# Mutating an antibody Fv against an Acidobacteriaceae PE domain-containing protein

The target, a PE domain-containing protein from Acidobacteriaceae (possibly one domain of it): MSREINITVGSDTAATQLRQDFDELIARVNGDMMFQSIQADDPVSVEAAVTNAERSIDAHLREFTENGALQSLAGEIKQQFRESIEAQAKAAAQYAR

The starting antibody Fv: VH: EVKLVESGGGLVKPGGSLKLSCAASGFSIGISIMSWVRQTADKRLEWVASINEFGLTLYSGSVKGRFTISRDIARNILYLQMSSLRSEDTAMYYCARVDIDTRAFIHWGQGTLVTVSS VL: DVVVTQTPLSLPVSLGDQASISCRSSEVLVDSDGNTYLEWYLQKPGQSPKLLIYKVSNRFPGVPDRFSGSGSGTDFTLKISRVEAEDLGVYYCFDVRGNTFKFGGGTKLEIK

Structure prediction before any mutation:
């Protein structure tokens, strides 16, 4: 005989904030890296670009210190940037030579 | 000689979608920074999106989440997929090549007109 | 939020006059690498924009030497020492900094 209203509280807001903060972090890092020049056939130059991306990630993560979930993604984000930079450098070196 | 030719503009209703193309020649978009820039009827210019040689993308706040810049390196074509179009998106859309050292738009296409109207 | 303001909005001149166009940014335009990426473009009627000046004061190849750029910090100027008919159109300054890219509102150079 009773009508019950169930309200879910909390977790959707945290997931939304994580996605927003992640997207903003990526945008800031992409801004830093947009004009990065790489000699695609020089492994030292490629590794320097990876190091610059990792520094940019660390620097911008300091702007989100209250987001512990985002902080815990640092390694994954760095690995994704490394893989992308290395793959694009490999592809560019093939067409440059 | 560098050449950029946009296409795919037209009339579309609010909430609709449209995909713009930019055919490039005289250089490889795969080793270039490429951008979309739009000009509204009042002649104001607005940067829309950029993609660099590593595929990193950057969007203006006004289009983020609705537009996607992409490229087909083998065909040397830059794209702009536009979704959830609004009347404010009505503009002439230019494709442009960015010089990495000067960060300037050194080559521009002729533009393609997008009209978002009910 | 960065605001880039051009003045004047319209600049009527006679051929042969000197013209001066101002670009002002709400924030200092020095990038972390020490460079200022402030550019000037001209859009002639019926054409797409074309680059005139990059990094404040450098003329792009093919741009006549009657065009000069100057400025620092928040205030930048484009000067045309002797206006010619092919100089007529709309001039834009452009600011590239971080992930923020902003055009000025434009200045129409036109004959009196």
């Amino acid at each position: 005989m009773s009508r019950e209203i169930n309200i879910t509280v909390g977790s959707d807001t945290a997931a939304t904030q994580l996605r927003q903060d992640f997207d903003e972090l990526i945008a800031r890092v992409n801004g830093d890296m947009m004009f990065q020049s790489i000699q695609a056939d020089d492994p030292v130059s490629v590794e320097a670009a990876v190091t610059n991306a990792e520094r940019s990630i660390d620097a911008h993560l300091r702007e989100f210190t209250e987001n512990g979930a985002l902080q815990s993604l640092a390694g994954e984000i760095k690995q994704q940037f490394r893989e992308s930079i290395e793959a694009q450098a490999k592809a560019a070196a093939q067409y440059a030579r | 000689e560098v050449k950029l030719v946009e296409s795919g503009g037209g009339l579309v209703k609010p909430g609709g979608s449209l995909k713009l193309s930019c055919a490039a020649s005289g250089f490889s978009i795969g080793i270039s920074i490429m951008s979309w820039v739009r000009q509204t009827a009042d002649k104001r210019l607005e940067w829309v999106a950029s993609i660099n040689e590593f595929g990193l993308t950057l969007y203006s706040g006004s289009v983020k989440g609705r537009f996607t810049i992409s490229r087909d390196i083998a065909r040397n074509i830059l794209y702009l997929q536009m979704s959830s179009l609004r009347s404010e998106d009505t503009a002439m859309y230019y494709c442009a090549r960015v010089d990495i050292d000067t960060r300037a738009f050194i080559h521009w296409g002729q533009g393609t007109l997008v009209t978002v109207s009910s | 939020d960065v605001v880039v303001t051009q003045t004047p909005l319209s600049l009527p001149v006679s051929l042969g006059d000197q013209a001066s166009i101002s670009c002002r940014s709400s924030e200092v335009l020095v990038d972390s690498d020490g460079n200022t990426y402030l550019e000037w473009y001209l859009q002639k009627p019926g054409q797409s924009p074309k680059l005139l000046i990059y990094k404040v004061s450098n003329r792009f190849p093919g741009v006549p030497d009657r065009f000069s750029g100057s400025g620092s910090g928040t205030d930048f100027t484009l000067k045309i020492s002797r206006v010619e008919a092919e100089d007529l159109g709309v001039y834009y300054c452009f600011d590239v900094r971080g992930n923020t890219f902003k055009f000025g509102g434009g200045t129409k150079l036109e004959i009196k």

The site comprised two helical stretches of the target, roughly Asp23 to Met34 and Phe81 to Tyr95, plus the loop from Phe35 to Ile38. Antibody residues carry H: or L: for the heavy or light chain, numbered sequentially along each; unprefixed residues are the target's. All structures and effects on binding were computed, not measured.

## Design 1: H:Glu53Phe, H:Val98Met and L:Asn99Ala

The starting Fv served as the first running best. H:Glu53 grazed Ile38 and Gln88, H:Val98 grazed Phe35, and L:Asn99 lay near Ala27, Arg28 and Gly31. In this variant, the predicted interaction was roughly preserved, and the mutations were not kept.

H:Phe53 met Ile38, Ala40, Ala89 and Ala92, H:Met98 reached Phe35, and L:Ala99 remained peripheral. The added hydrophobic contact brought no clear benefit.

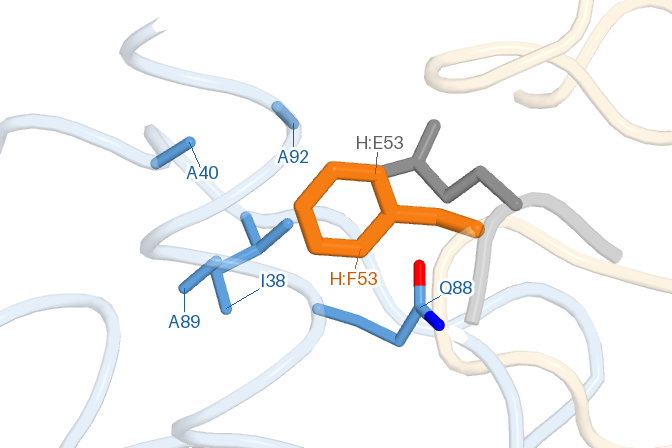
H:Glu53Phe, with the old side chain gray, the new one orange, and target residues Ile38, Ala40, Gln88, Ala89 and Ala92 blue. Only one of the repeated predictions is pictured each time, with dashes for its possible hydrogen bonds; only those that persist from model to model count as bonds in the text.

## Design 2: H:Arg103Leu

H:Arg103, in CDR-H3, rested against Phe35. The model said H:Arg103Leu greatly weakened the interface.

No reliable pose emerged, leaving it unclear why a shorter, uncharged side chain fared poorly in this background.

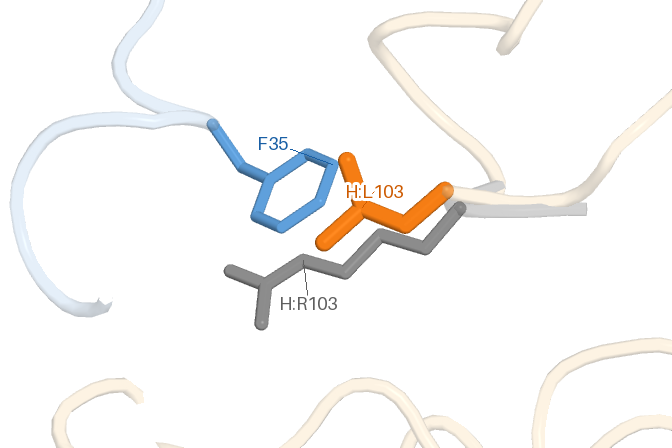
H:Arg103Leu beside target Phe35.

## Design 3: H:Asn52Asp

H:Asn52, in CDR-H2, lay against Met34 and hydrogen-bonded to the backbone of Met33 and Met34. Under H:Asn52Asp, predicted affinity went down sharply.

The complex could not be modelled with confidence. Aspartate has asparagine's shape but is charged and lacks its hydrogen-bond donor, so it may have suited that backbone poorly.

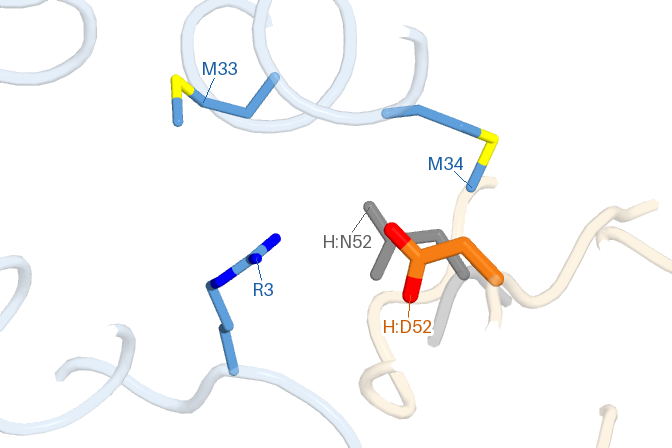
H:Asn52Asp with target Arg3, Met33 and Met34.

## Design 4: H:Arg103Tyr

Here an aromatic ring replaced the arginine beside Phe35. H:Arg103Tyr, compared with the running best, was predicted to reduce affinity.

Tyrosine still contacted Phe35, while H:Leu58 left Ala27. That contact had also disappeared in design 1 without a net cost, so it hardly explained the result.

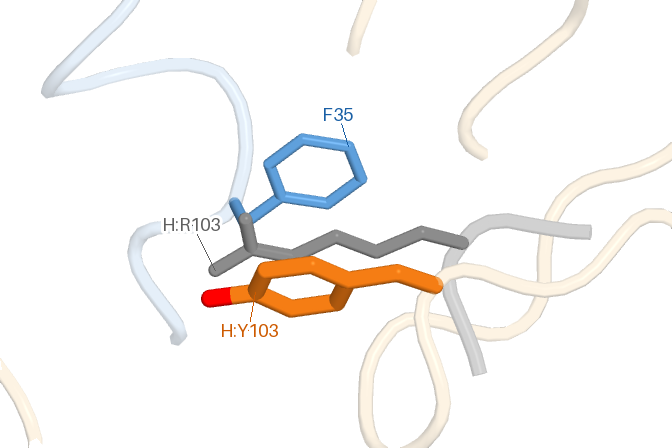
H:Arg103Tyr beside target Phe35.

## Design 5: H:Leu58Asn

H:Leu58, in CDR-H2, leaned on the helix at Ala27. The H:Leu58Asn variant lost predicted affinity.

Asparagine only skimmed Ala27, Gly31 and Met34, and H:Leu56 lost contact with Asn30. A polar amide probably covered this nonpolar patch less well than leucine.

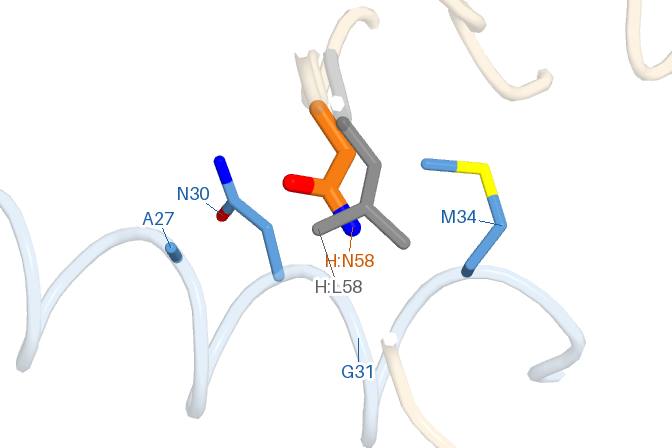
H:Leu58Asn with target Ala27, Asn30, Gly31 and Met34.

## Design 6: H:Asn52Tyr, H:Arg103Phe and L:Phe101Trp

H:Asn52 held the backbone of Met33 and Met34, while H:Arg103 and L:Phe101 flanked Phe35. Against the running best, this variant lost heavily on predicted affinity.

It yielded no dependable pose. Replacing asparagine's backbone bonds with a bulky ring was a plausible cause, but the three mutations were not separated here.

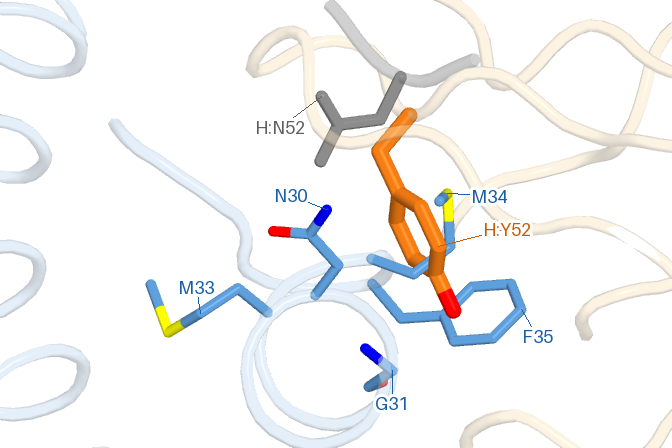
H:Asn52Tyr, laid onto the earlier design's pose, with target Asn30, Gly31, Met33, Met34 and Phe35.

## Design 7: L:Phe101Trp

L:Phe101, in CDR-L3, contacted Phe35. In the L:Phe101Trp variant, the predicted interaction was strengthened, and this became the running best.

Tryptophan kept Phe35 and added Met34, which H:Leu58 now touched too. Its larger ring probably covered the hydrophobic pair more fully. In design 6, the accompanying mutations had evidently masked this benefit.

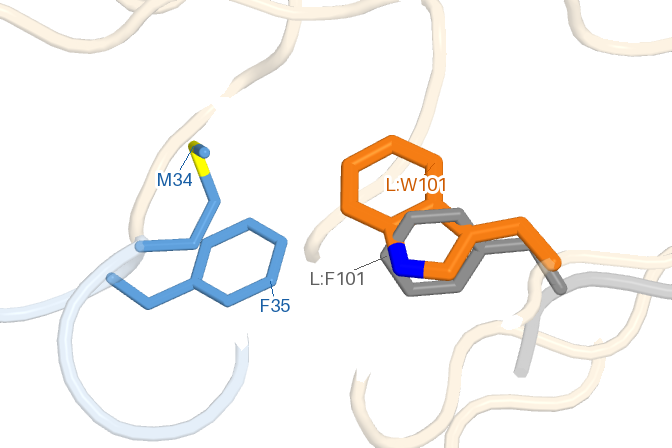
L:Phe101Trp with target Met34 and Phe35.

## Design 8: H:Glu53Leu, H:Arg103Leu and L:Gly98Ser

H:Glu53 grazed Ile38 and Gln88, H:Arg103 met Phe35, and L:Gly98 in CDR-L3 brushed Gly31. The model said these mutations strengthened the interface, and all three were carried forward.

H:Leu53 settled against Gln88, H:Leu103 kept Phe35, and L:Ser98 hydrogen-bonded to Asp32. In CDR-H1, the H:Gly30 backbone bonded to Gln88 and H:Ile31 reached Tyr95, although some contact with Met34 and Ala27 was lost elsewhere. The new bonds may have helped, but no mutation could be credited individually. H:Arg103Leu, costly alone, was tolerated in this company.

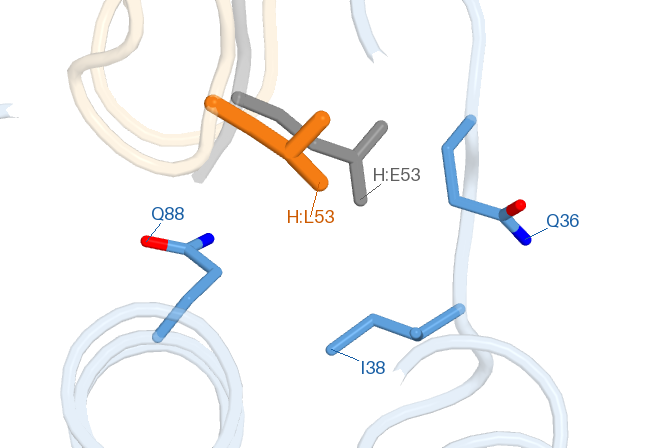
H:Glu53Leu with target Gln36, Ile38 and Gln88.

## Design 9: H:Gly30Ala, H:Ile51Val and L:Trp101Tyr

The H:Gly30 backbone bonded to Gln88, H:Ile51 scarcely reached Met34, and L:Trp101 lay against Phe35. Under these mutations, computed affinity went down steeply.

The pose was uncertain. Alanine may have restricted a backbone that needed glycine's flexibility, or tyrosine may have covered less than tryptophan.

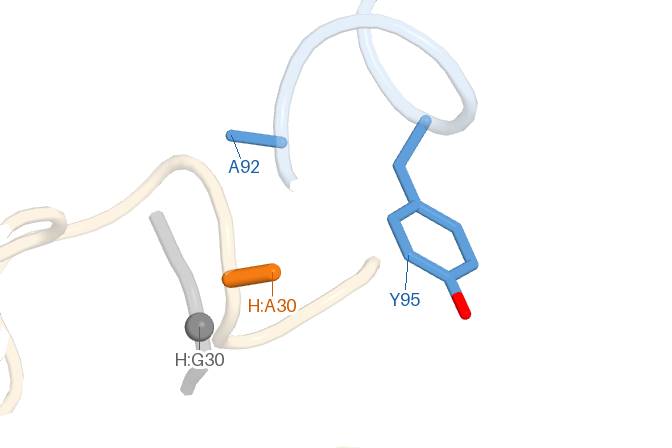
H:Gly30Ala with target Ala92 and Tyr95.

## Design 10: H:Leu53His, L:Ser98Gly and L:Trp101Phe

H:Leu53 touched Gln88, L:Ser98 bonded to Asp32, and L:Trp101 met Phe35. This combination, compared with the running best, was predicted to reduce affinity greatly.

No trustworthy pose was found. As in design 2, H:Leu103 was paired with the original light chain, suggesting that its tolerance had depended on the light-chain mutations, though histidine could also have contributed.

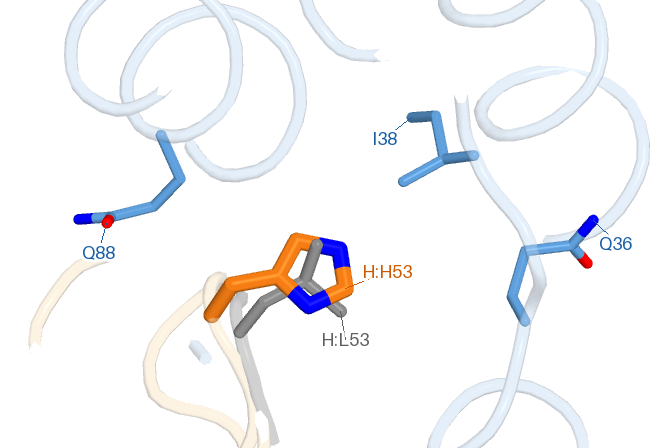
H:Leu53His with target Gln36, Ile38 and Gln88.

## Design 11: H:Leu53Gln, H:Leu56Phe and H:Leu103Arg

H:Leu53 contacted Gln88, H:Leu56 sat among Asn30, Met33 and Phe81, and H:Leu103 met Phe35. This variant gained predicted affinity and became the running best.

H:Gln53 added a hydrogen bond to Gln88, amide groups being good partners for each other. H:Phe56 retained leucine's neighbors and reached Met1, Ser84 and Ile85, plausibly filling more space between the helices. The restored H:Arg103 contacted Phe35, and L:Trp101 regained Met34. Each mutation's share remained unresolved.

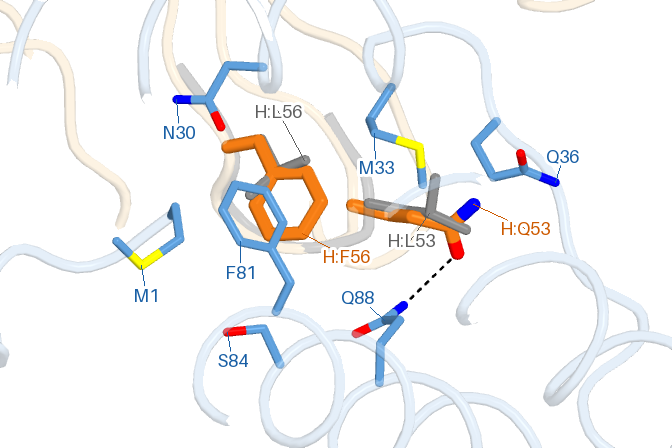
H:Leu56Phe and H:Leu53Gln with target Met1, Asn30, Met33, Gln36, Phe81, Ser84 and Gln88.

## Design 12: H:Asn52Phe, H:Ile100Tyr and L:Trp101Met

H:Asn52 bonded to the target backbone, H:Ile100 in CDR-H3 touched Phe35 and Ser37, and L:Trp101 covered Met34 and Phe35. Against the running best, the variant lost by a wide margin on modelled affinity.

The pose shifted. H:Tyr100 added Gln36, but H:Phe52 touched Met34 and Phe35 without the backbone bonds, and H:Gly30 released Gln88. L:Met101 hardly reached Phe35. New contacts apparently could not replace the lost anchors.

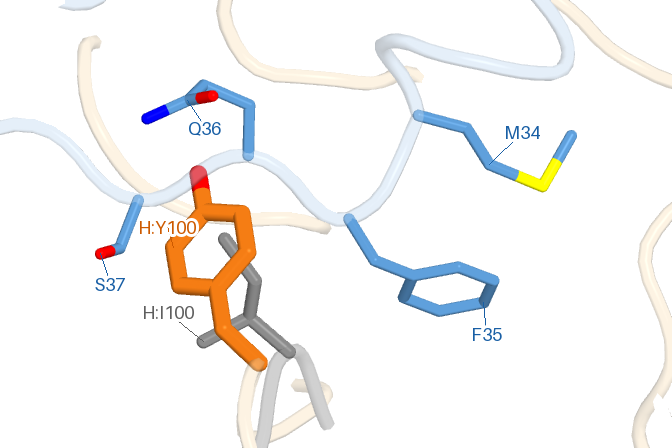
H:Ile100Tyr with target Met34, Phe35, Gln36 and Ser37.

## Design 13: H:Phe54Leu

H:Phe54, in CDR-H2, lay among Gln36, Ile38, Ile85 and Gln88. In the H:Phe54Leu variant, the predicted interaction was weakened.

Leucine kept both isoleucines and added Ala89, but left Gln36 and Gln88, and the H:Gly30 bond disappeared. The phenyl ring probably bridged loop and helix better.

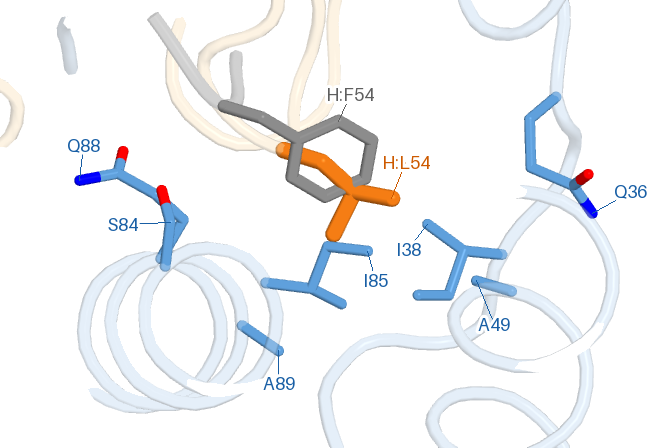
H:Phe54Leu with target residues including Gln36, Ile38, Ile85, Gln88 and Ala89.

## Design 14: H:Ile33Tyr

H:Ile33, in CDR-H1, sat against Met34 and Phe35. The model said H:Ile33Tyr severely weakened the interface.

Tyrosine touched the same pair, but Gln88 lost its bonds to H:Gly30 and H:Gln53, pairing with H:Arg71 instead. Extra bulk at the center may have displaced the surrounding loops.

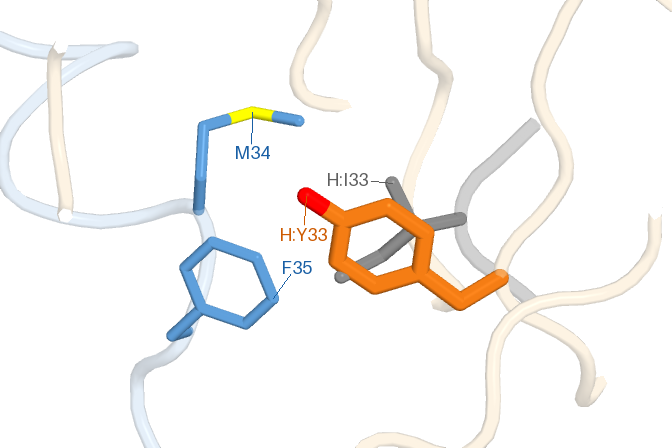
H:Ile33Tyr with target Met34 and Phe35.

## Design 15: H:Phe54Tyr, H:Thr57Trp and H:Leu58Gln

H:Phe54 bridged the Ile38 loop and the Ile85 helix, the H:Thr57 backbone bonded to Asn30, and H:Leu58 covered Ala27 and Gly31. Under these mutations, predicted affinity went far down.

H:Tyr54 bonded to the Ser37 backbone, H:Trp57 spread over Met1, Ile26, Ala27 and Asn30, and H:Gln58 traded Ala27 for Met34. However, the pose shifted, and CDR-H1 lost contacts with Met34, Gln88 and Tyr95, perhaps outweighing the local gains.

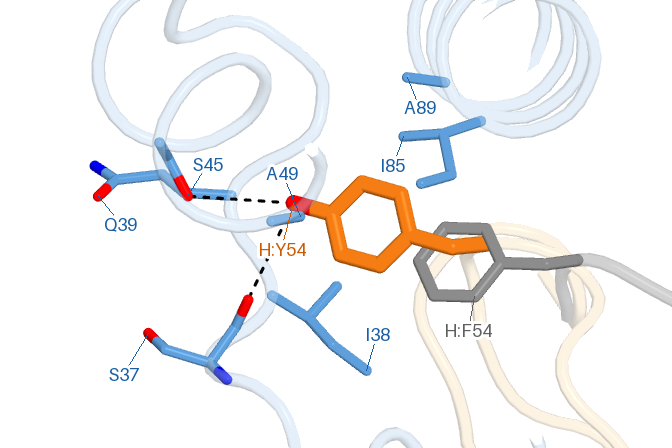
H:Phe54Tyr with target residues including Ser37, Ile38, Ala49, Ile85 and Ala89.

## Design 16: H:Asn52Pro, H:Ile100Leu and L:Ser98Asn

H:Asn52 held the backbone of Met33 and Met34, H:Ile100 touched Phe35 and Ser37, and L:Ser98 bonded to Asp32. This set, compared with the running best, was predicted to reduce affinity.

H:Leu100 and L:Asn98 preserved their predecessors' contacts. H:Pro52 still touched Met34 but could not donate hydrogen bonds, making it the likeliest cause. H:Gly30 and H:Gln53 also lost their bonds to Gln88.

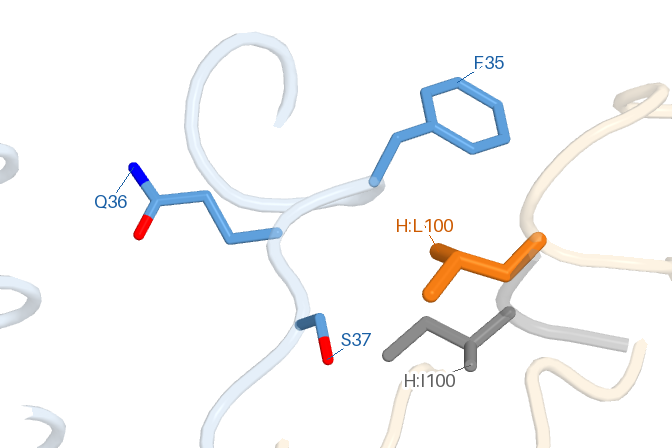
H:Ile100Leu with target Phe35, Gln36 and Ser37.

## Design 17: H:Phe54His, H:Phe56Trp and H:Leu58Asp

H:Phe54 contacted Gln36, Ile38, Ile85 and Gln88, H:Phe56 nestled around Met33 and Phe81, and H:Leu58 covered Ala27 and Gly31. This variant lost a great deal of predicted affinity.

H:His54 kept Ile38 and bonded to Gln88 through its backbone, H:Trp56 retained only Met33 and Ile85, and H:Asp58 made merely glancing contact. Added polarity and an oversized ring probably fitted these largely nonpolar surfaces poorly.

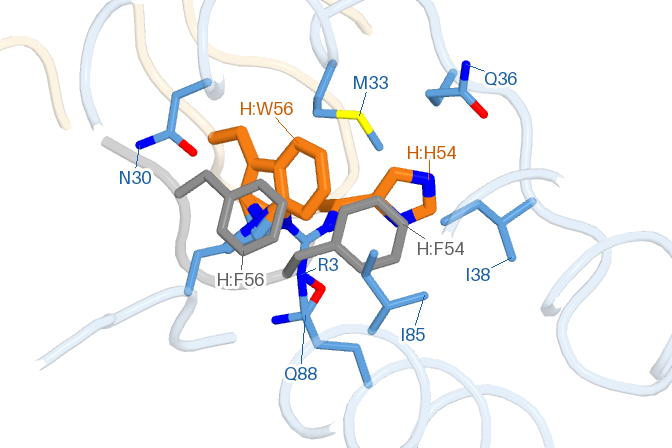
H:Phe56Trp and H:Phe54His with target residues including Asn30, Met33, Ile38, Ile85 and Gln88.

## Design 18: H:Gly55Phe

H:Gly55, in CDR-H2, only brushed Met1. Against the running best, the H:Gly55Phe variant lost heavily on computed affinity.

The new ring lay against Gln88, whose bonds to H:Gly30 and H:Gln53 vanished. It may have crowded them out, or distorted a turn that relied on glycine.

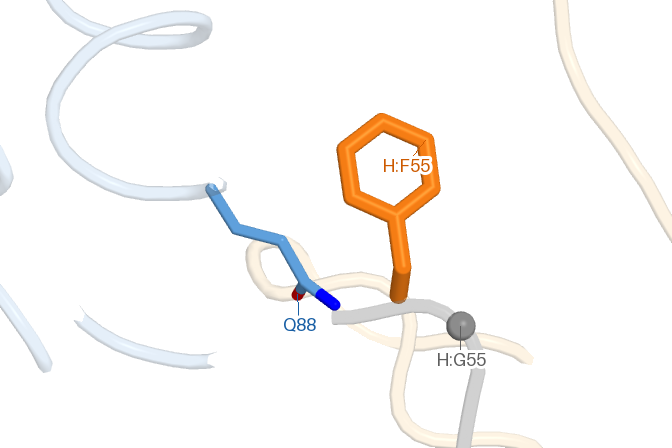
H:Gly55Phe beside target Gln88.

## The final design: H:Glu53Gln, H:Leu56Phe, L:Gly98Ser and L:Phe101Trp

Design 11 was the best overall: VH: EVKLVESGGGLVKPGGSLKLSCAASGFSIGISIMSWVRQTADKRLEWVASINQFGFTLYSGSVKGRFTISRDIARNILYLQMSSLRSEDTAMYYCARVDIDTRAFIHWGQGTLVTVSS VL: DVVVTQTPLSLPVSLGDQASISCRSSEVLVDSDGNTYLEWYLQKPGQSPKLLIYKVSNRFPGVPDRFSGSGSGTDFTLKISRVEAEDLGVYYCFDVRSNTWKFGGGTKLEIK

It was predicted to bind far better than the starting Fv, and its interface was modelled with confidence. The framework took part too, with H:Lys64 forming a salt bridge to Glu24 and H:Ile73 touching Tyr95.

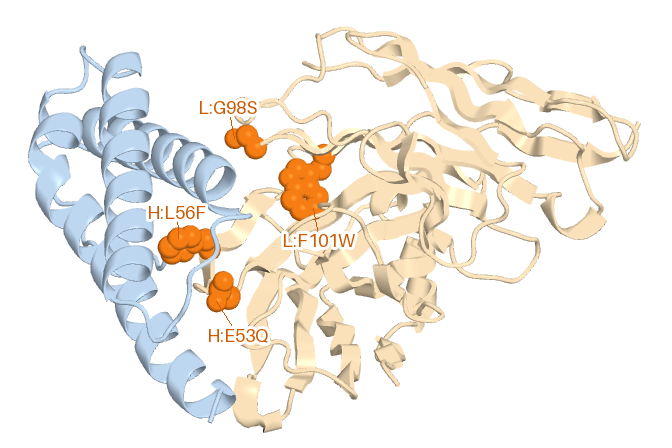
The final complex, with the target pale blue, the binder pale orange and side chains that differ from the start as orange spheres.

## What this target wanted from a binder

The predictions favored a close, largely hydrophobic enclosure of Met34 and Phe35, formed mainly by H:Ile33, H:Ile100, H:Arg103, L:Val96 and L:Trp101, with H:Asn52 bonding to the adjacent backbone. L:Phe101Trp was the only mutation predicted to help on its own. Leucine could stand in for H:Arg103 only alongside other mutations.

Along the helices, they favored phenyl rings at H:Phe54 and H:Phe56 and a nonpolar side chain at H:Leu58. Neutral hydrogen-bonding groups completed the best design: L:Ser98 for Asp32, the H:Thr57 backbone for Asn30, and H:Gln53 and the H:Gly30 backbone for Gln88. The support for H:Gln53, H:Phe56 and L:Ser98 came only from combinations.

The predictions disfavored every design that replaced H:Asn52, put a polar residue in place of H:Leu58, or added bulk at H:Ile33 or H:Gly55. Extra local contact did not pay when the existing backbone bonds or the arrangement around Gln88 were lost with it.